# Reading a minibinder interface on a Cytophagales lipocalin-like protein

The binder covered a patch of strands and loops on a lipocalin-like domain-containing protein from Cytophagales. This surface offered an exposed proline, a strand edge available for backbone hydrogen bonds, and a mixture of charged and nonpolar side chains.

Target sequence: MTRLLFLLFGLALSAAQCEADVDPELSKLDGKWIMYKIGVGYPPPNGPTELVPTEKETLEIDAKERTLIRKVNGVVTESTKIEIGDHPKSSPNPRLALVFLESKTYSFLRIDETKGEISLYQKCPLEAELADGGTFYYKKQ

Starting minibinder, 83 residues: QTVAAPLLDGRRIRIPEEAAKALERVAEMQTDPAHGLIRVGDNMVIRLHRDGRILVRIDGRVFELIRQPDGSVRLRELSEDEQ

Modelled complex:
């Protein structure tokens, strides 16, 4: 009786912990996304500031499993666990970032729920800060 | 903490471990040529050129990151005239 009650208590805690592990910001990313625009980092004078992607790139994000699958023209180019949060090296102001655990890189993230759009800044090593990088814009499919 | 990083001429230099990790990740981000300035701590800056060159400044010394045919990377120190 007592050992069974302890086991049931342990299971209840695990279930609560799993439910608490679903990050609200990550939930906003759940689903499929297609890249529709590229913001050029530090564009040349008189050059374009935005480009239309020439390849079909999609992101498939599972917020519950904390996974991201990137495909280019239908071919998987990245499959990784992800985390979301303010990146400590984003001084002077904390900025929301998506962390790619397999490559140990991050991208600053912006979410526009009203338009069903997100953007990812160019990837940067976790140990570093990137300036003058490009930005990749995705819309919900 | 520091680690040994290989130079193109076969010598090694000691660089901060954080810098070595950043260089490794930059080398693995082989994609379309990207422009950008990657700062690692107070002591290291990596410049990505659109032509594919990667320049690295560590504590006042300037290097080019050179990819080897086997996929490894080495650093080539630049002279003052090359900077």
């Amino acid at each position: 009786m007592t050992r069974l009650l302890f086991l049931l208590f342990g299971l209840a805690l695990s279930a609560a912990q799993c439910e608490a592990d679903v990050d609200p910001e990550l939930s906003k990313l759940d689903g499929k996304w297609i890249m529709y625009k590229i913001g050029v980092g530090y564009p040349p004078p008189n050059g374009p500031t935005e480009l239309v992607p020439t390849e079909k790139e999609t992101l498939e994000i599972d917020a519950k499993e904390r996974t991201l699958i990137r495909k280019v023209n239908g071919v998987v180019t990245e499959s990784t666990k992800i985390e979301i949060g303010d990146h400590p090296k984003s001084s002077p102001n904390p900025r929301l970032a998506l962390v790619f655990l397999e490559s140990k890189t991050y991208s600053f993230l912006r979410i526009d729920e009203t338009k069903g759009e997100i953007s990812l800044y160019q990837k940067c090593p976790l140990e570093a800060e990137l300036a003058d990088g490009g930005t990749f814009y995705y819309k919900k499919q | 903490q520091t680690v040994a990083a290989p130079l193109l001429d076969g010598r090694r230099i000691r660089i901060p471990e954080e810098a070595a990790k950043a260089l490794e990740r930059v080398a693995e981000m082989q994609t379309d040529p990207a422009h950008g300035l990657i700062r690692v701590g107070d002591n290291m800056v990596i410049r990505l050129h659109r032509d594919g060159r990667i320049l690295v400044r560590i504590d006042g010394r300037v290097f080019e990151l050179i990819r080897q045919p086997d996929g490894s990377v080495r650093l080539r120190e630049l002279s003052e005239d090359e900077q």

Every structure and binding outcome here was computed, and none was measured. A script chose the substitutions, and each variant was compared with the parent, the best design so far. Residues belong to the binder unless marked as the target's.

## 1. L37→Q + R50→P

Strand residue L37 paired its backbone with target A131, and loop residue R50 hydrogen-bonded to the backbone of target G41 and Y42. The variant was predicted to underperform the parent. Q37 kept the pairing, while P50 made no lasting contact. Either substitution could have been responsible.

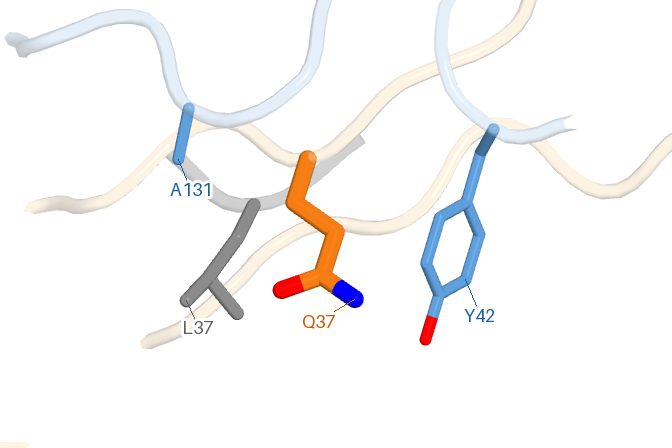
L37→Q near target Y42 and A131, with the old side chain gray, the new one orange and target residues blue. Here and below, any dashes link polar atoms that lie close in one sampled model; the discussion ignores those that don't recur across predictions.

## 2. A22→W + R25→Q

In the first helix, both residues rested on target P125, and R25 also touched target K104 and formed a salt bridge with target E127. The pair greatly weakened predicted binding. No reliable pose emerged, so crowding by tryptophan and loss of charge remained conjectures.

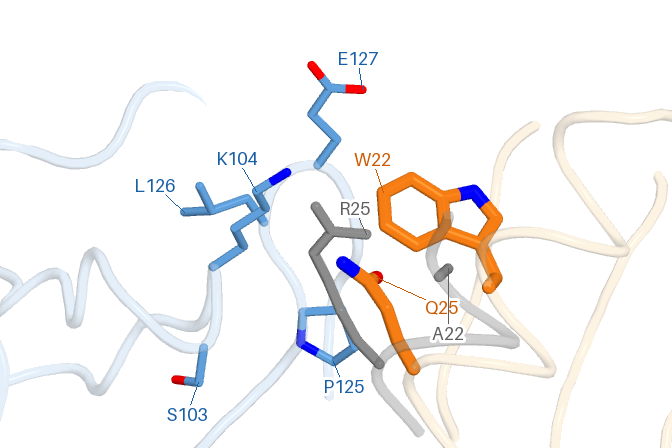
A22→W + R25→Q with target K104, P125 and E127.

## 3. E18→D + A22→R + R50→K

Helix residue E18 formed a salt bridge with target K89, A22 touched target P125, and R50 bonded to target G41 and Y42. Given these substitutions, the binder was expected to bind far worse. It could not be placed with confidence, leaving the cause unresolved.

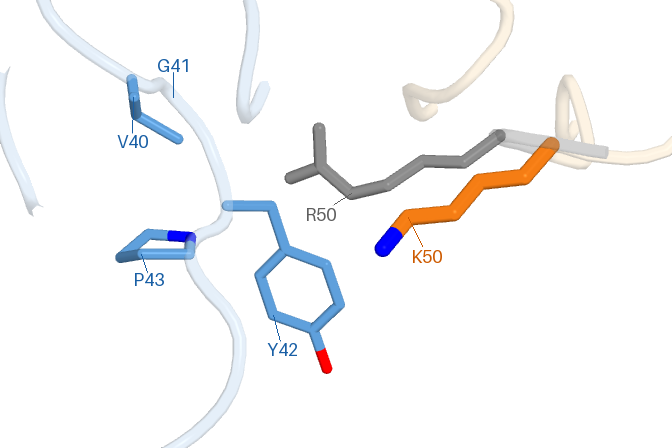
R50→K beside target G41 and Y42.

## 4. A34→F + G36→A

Loop residue A34 only grazed target Q122, as strand residue G36 did target L130 through D132. The pair was predicted to enhance affinity and was carried forward. F34 settled against target I38, L51 and F136, and A36 against target L130. Covering these nonpolar side chains probably helped, although the two contributions were not separated.

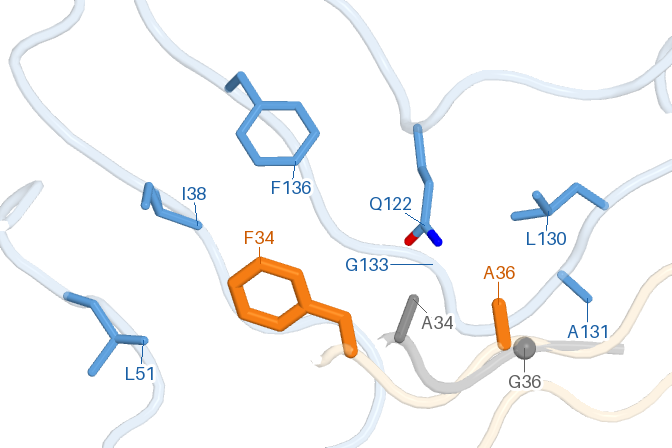
A34→F + G36→A among target I38, L51, L130 and F136.

## 5. K21→T + R25→N

Helix residue K21 lay against target E127, with which R25 formed a salt bridge. With these substitutions, modelled engagement was far worse than the parent's. T21 scarcely reached that glutamate, and N25 bonded to the backbone of target K104 but lost the bridge. Long, positive side chains probably suited this acidic spot better.

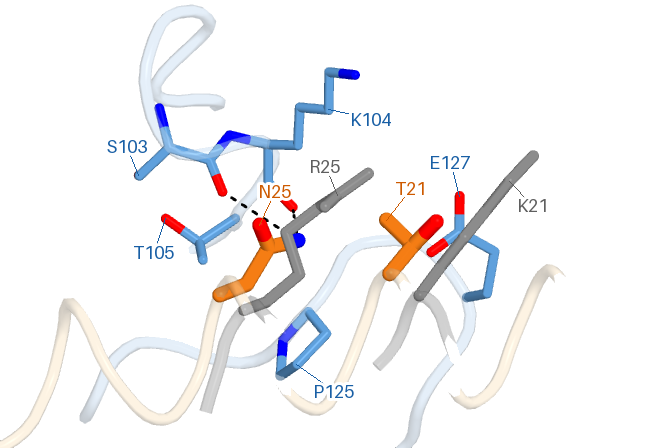
K21→T + R25→N near target K104, P125 and E127.

## 6. Q30→E + A36→W

Loop residue Q30 had no stable contact, and A36 touched target L130. The computed outcome was a large loss of binding. No dependable pose was found, though tryptophan may have been too bulky for the closely apposed strand.

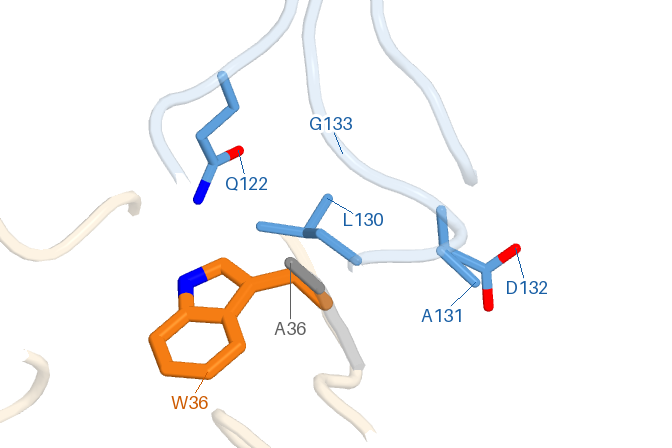
A36→W with target Q122 and L130.

## 7. E18→N + A36→V

E18 lay against target E127, and A36 against target L130. The variant roughly matched the parent in the prediction, and the parent stayed. N18 kept its contact, while V36 met target Q122, suggesting that both sites tolerated modest changes.

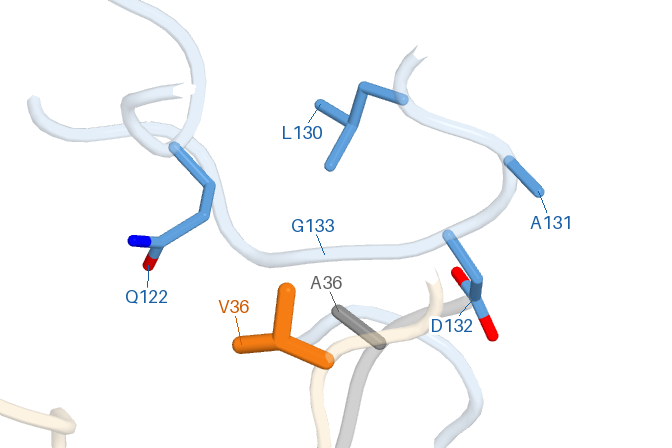
A36→V beside target Q122 and L130.

## 8. V26→F + D32→S

Helix residue V26 contacted target P125, and loop residue D32 contacted target F136. The pair sharply weakened modelled binding. F26 only brushed the proline, binder I38 lost it, and S32 grazed target Q122. The larger ring may have disturbed the fit around the proline.

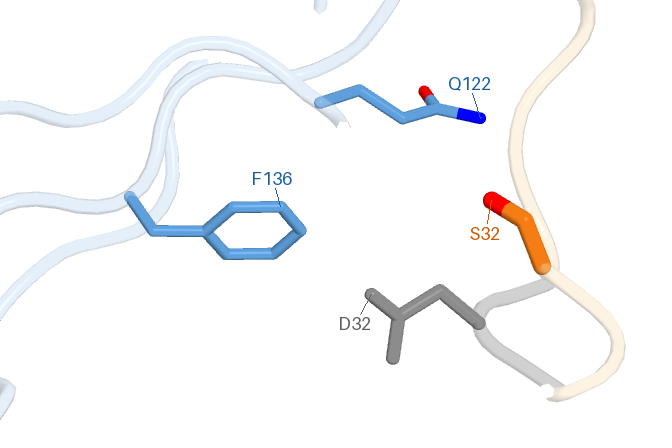
D32→S with target Q122 and F136.

## 9. R39→W + L48→V

R39 paired its backbone with target E129, while L48, on the next strand, skimmed target Q122. So altered, the binder was expected to bind worse. W39 kept the pairing and added packing along target E129 through A131, but V48 made no lasting contact and binder I38 left target P125. The local gains may have cost fit elsewhere.

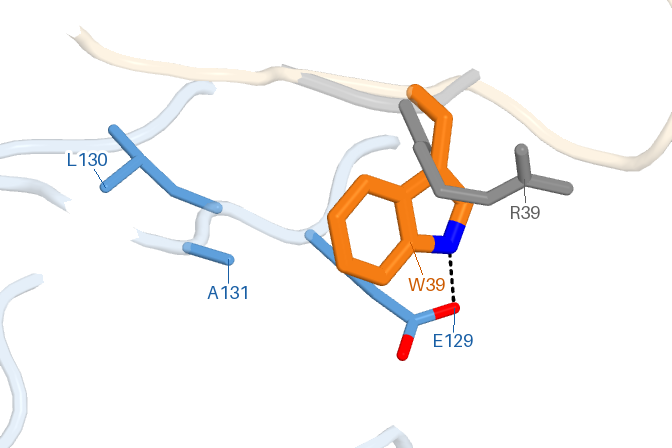
R39→W alongside target E129, L130 and A131.

## 10. Q30→E + H35→Q

Q30 still lacked a steady partner, and loop residue H35 leaned on target Y42. The pair was predicted to raise affinity and became part of the parent. E30 formed a salt bridge with target R70, and Q35 stayed on the tyrosine. Nearby, D32 bonded to target Q122, and P33 met target I38 and L51. The bridge plausibly helped seat the loop, though it was not tested alone.

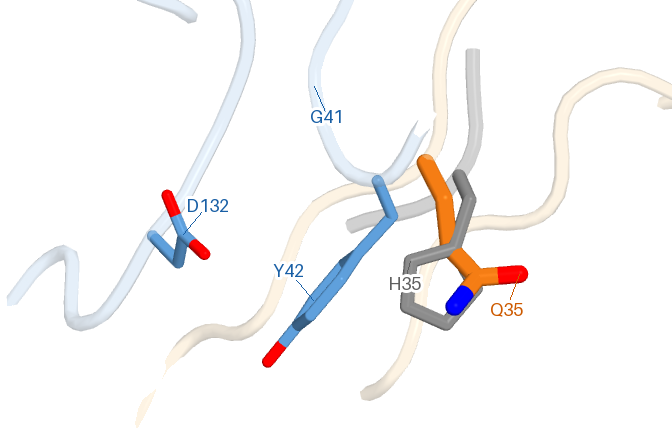
H35→Q near target G41, Y42 and D132.

## 11. T31→R + D32→S

Loop residue T31 had no regular partner, while D32 bonded to target Q122 and touched target F136. With both replaced, predicted engagement was worse. R31 formed a salt bridge with target E57 but sat near target R70, and P33 lost its packing. Repulsion between the arginines may have unsettled the loop.

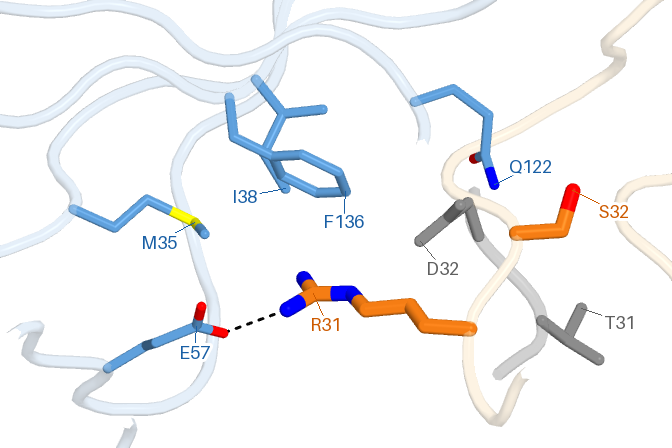
T31→R + D32→S with target E57, Q122 and F136.

## 12. M29→A + L37→I

Loop residue M29 lay along target K123, and L37 paired with the backbone of target A131 and D132. The result was a large predicted loss of binding. A29 lost its contact, and I37 lost the bond to target D132. Both shortening the methionine and branching the strand residue nearer its backbone may have loosened the fit.

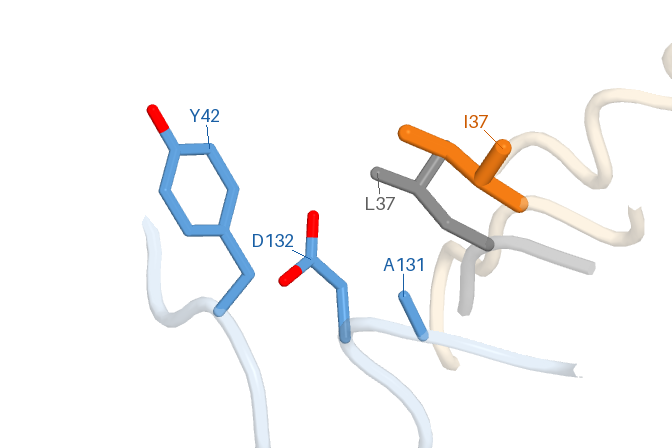
L37→I near target Y42, A131 and D132.

## 13. A22→F + P33→S

A22 touched target P125, and P33 touched target I38 and L51. The variant fell far below the parent in computed binding. F22 reached additional target residues, but E18 and K21 left target E127, and S33 had no stable contact. A displaced helix or a less well packed loop could explain this.

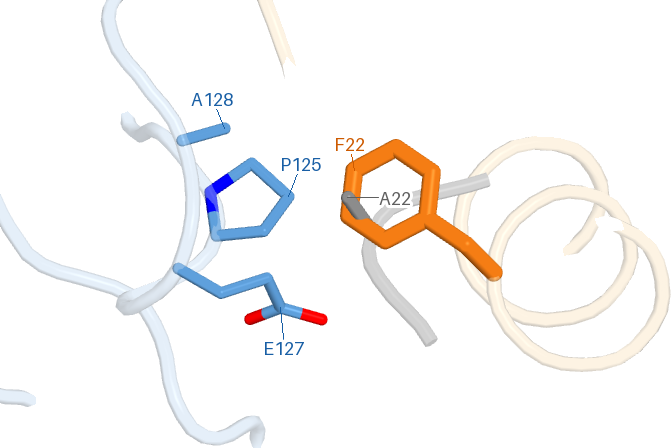
A22→F with target P125, E127 and A128.

## 14. E18→F + A22→K

E18 contacted target K89 and E127, and A22 sat on target P125. The substitutions severely weakened predicted binding. The pose was too uncertain to interpret, although the result again fitted a shortage of room at position 22.

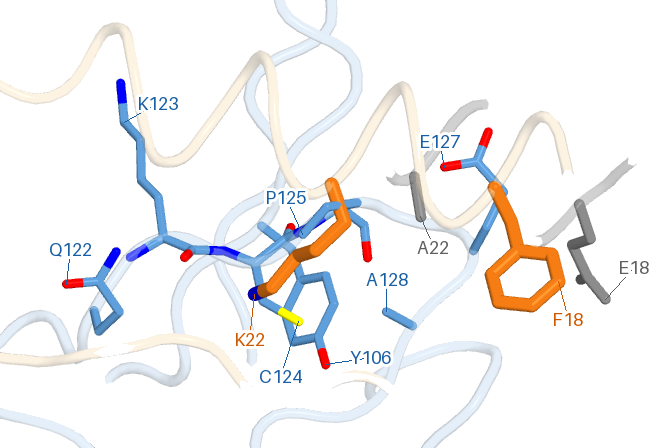
E18→F + A22→K, laid onto the parent's pose, near target P125 and E127.

## 15. L8→E + D32→S + R50→P

Loop residue L8 had no steady contact, D32 met target Q122 and F136, and R50 met target Y42 and P44. Given all three substitutions, the binder was expected to bind better, and it became the parent. S32 kept the hydrogen bond to target Q122, and P33 gained target F136, but neither E8 nor P50 held onto the target. These contacts did not clearly explain the gain. D32→S and R50→P had each appeared in losing variants, so context seemed to matter.

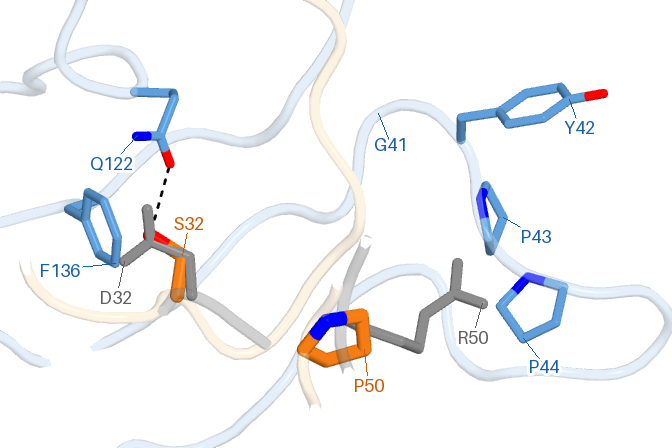
D32→S + R50→P with target Y42, P44, Q122 and F136.

## 16. E18→W + A22→N + E30→R

E18 touched target E127, A22 touched target P125, and E30 paired with target R70. The set was predicted to reduce affinity. W18 lost contact, and N22 bonded to target E127 while K21 and R25 stopped packing there. R30 paired with target E57 but lay close to target R70, where repulsion may have contributed.

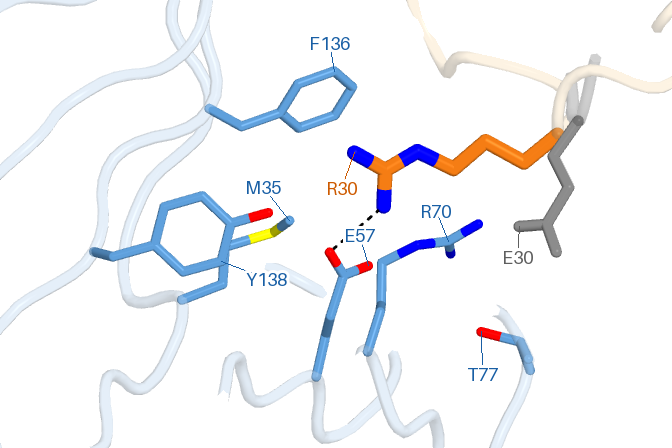
E30→R among target E57, R70 and F136.

## 17. A36→I + L37→P

A36 rested on target Q122, and L37 paired with target A131 and D132. With these substitutions, the target was engaged far worse in the model. I36 kept its contact, but P37 lost the bond to target D132, and S32 and P33 lost contacts too. Proline lacks a backbone amide hydrogen, which probably compromised strand pairing.

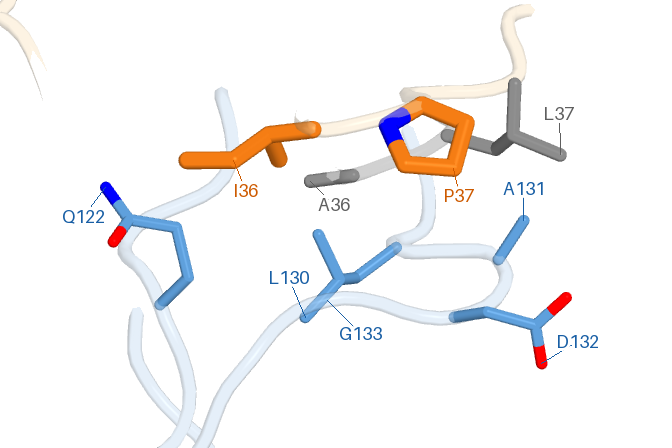
A36→I + L37→P beside target Q122, A131 and D132.

## 18. M29→P + E30→N + I38→L

M29 touched target K123, E30 paired with target R70, and strand residue I38 lay on target C124 and P125. The modelled outcome was a large loss of binding. P29 lost contact, N30 bonded instead to the backbone of target T77, and L38 shifted to target L130. Several anchors changed together, obscuring their separate effects.

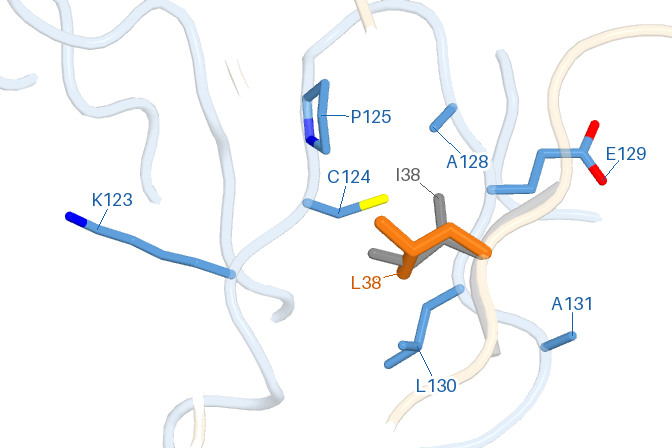
Binder I38→L with target C124, P125 and L130.

## 19. M29→E + L37→A

M29 packed against target K123, and L37 paired with target A131 and D132. The variant was predicted to underperform the parent by a wide margin. E29 gained a salt bridge with target K123, but E30 lost its own, A37 lost target D132, and P33 left target I38 and L51. The new bridge apparently could not compensate.

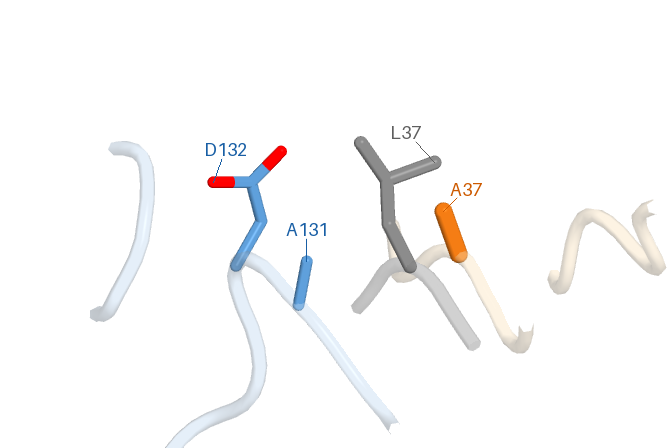
L37→A beside target A131 and D132.

## What the target wants from a binder

Variant 15 was the best design, with far better predicted binding than the start. It carried L8→E + Q30→E + D32→S + A34→F + H35→Q + G36→A + R50→P.

Final sequence: QTVAAPLEDGRRIRIPEEAAKALERVAEMETSPFQALIRVGDNMVIRLHPDGRILVRIDGRVFELIRQPDGSVRLRELSEDEQ

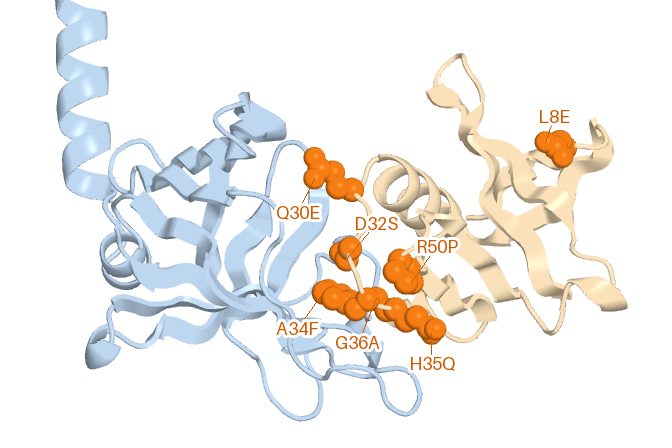
The final complex, with the target pale blue, the binder pale orange and side chains that differ from the start as orange spheres.

Every variant combined substitutions, so preferences at single positions remained inferences. On the helix, the predictions favored small A22 and compact V26 against target P125, with long, positive K21 and R25 beside target E127.

In the loop, they favored M29 along target K123, acidic E30 facing target R70, and a small hydrogen-bonding residue at 32 near target Q122. P33 and aromatic F34 covered the nonpolar patch formed by target I38, L51 and F136.

On the strand, they favored alanine at 36, with valine tolerated, and binder I38 against target C124 and P125. L37 and R39 supplied backbone pairing with the target's strand edge.

The predictions argued against bulky residues at 22, 26 and 36, positive charge near target R70, and replacement of R25, M29 or L37. They generally favored new contacts when the existing helix packing, loop seating and strand pairing were preserved.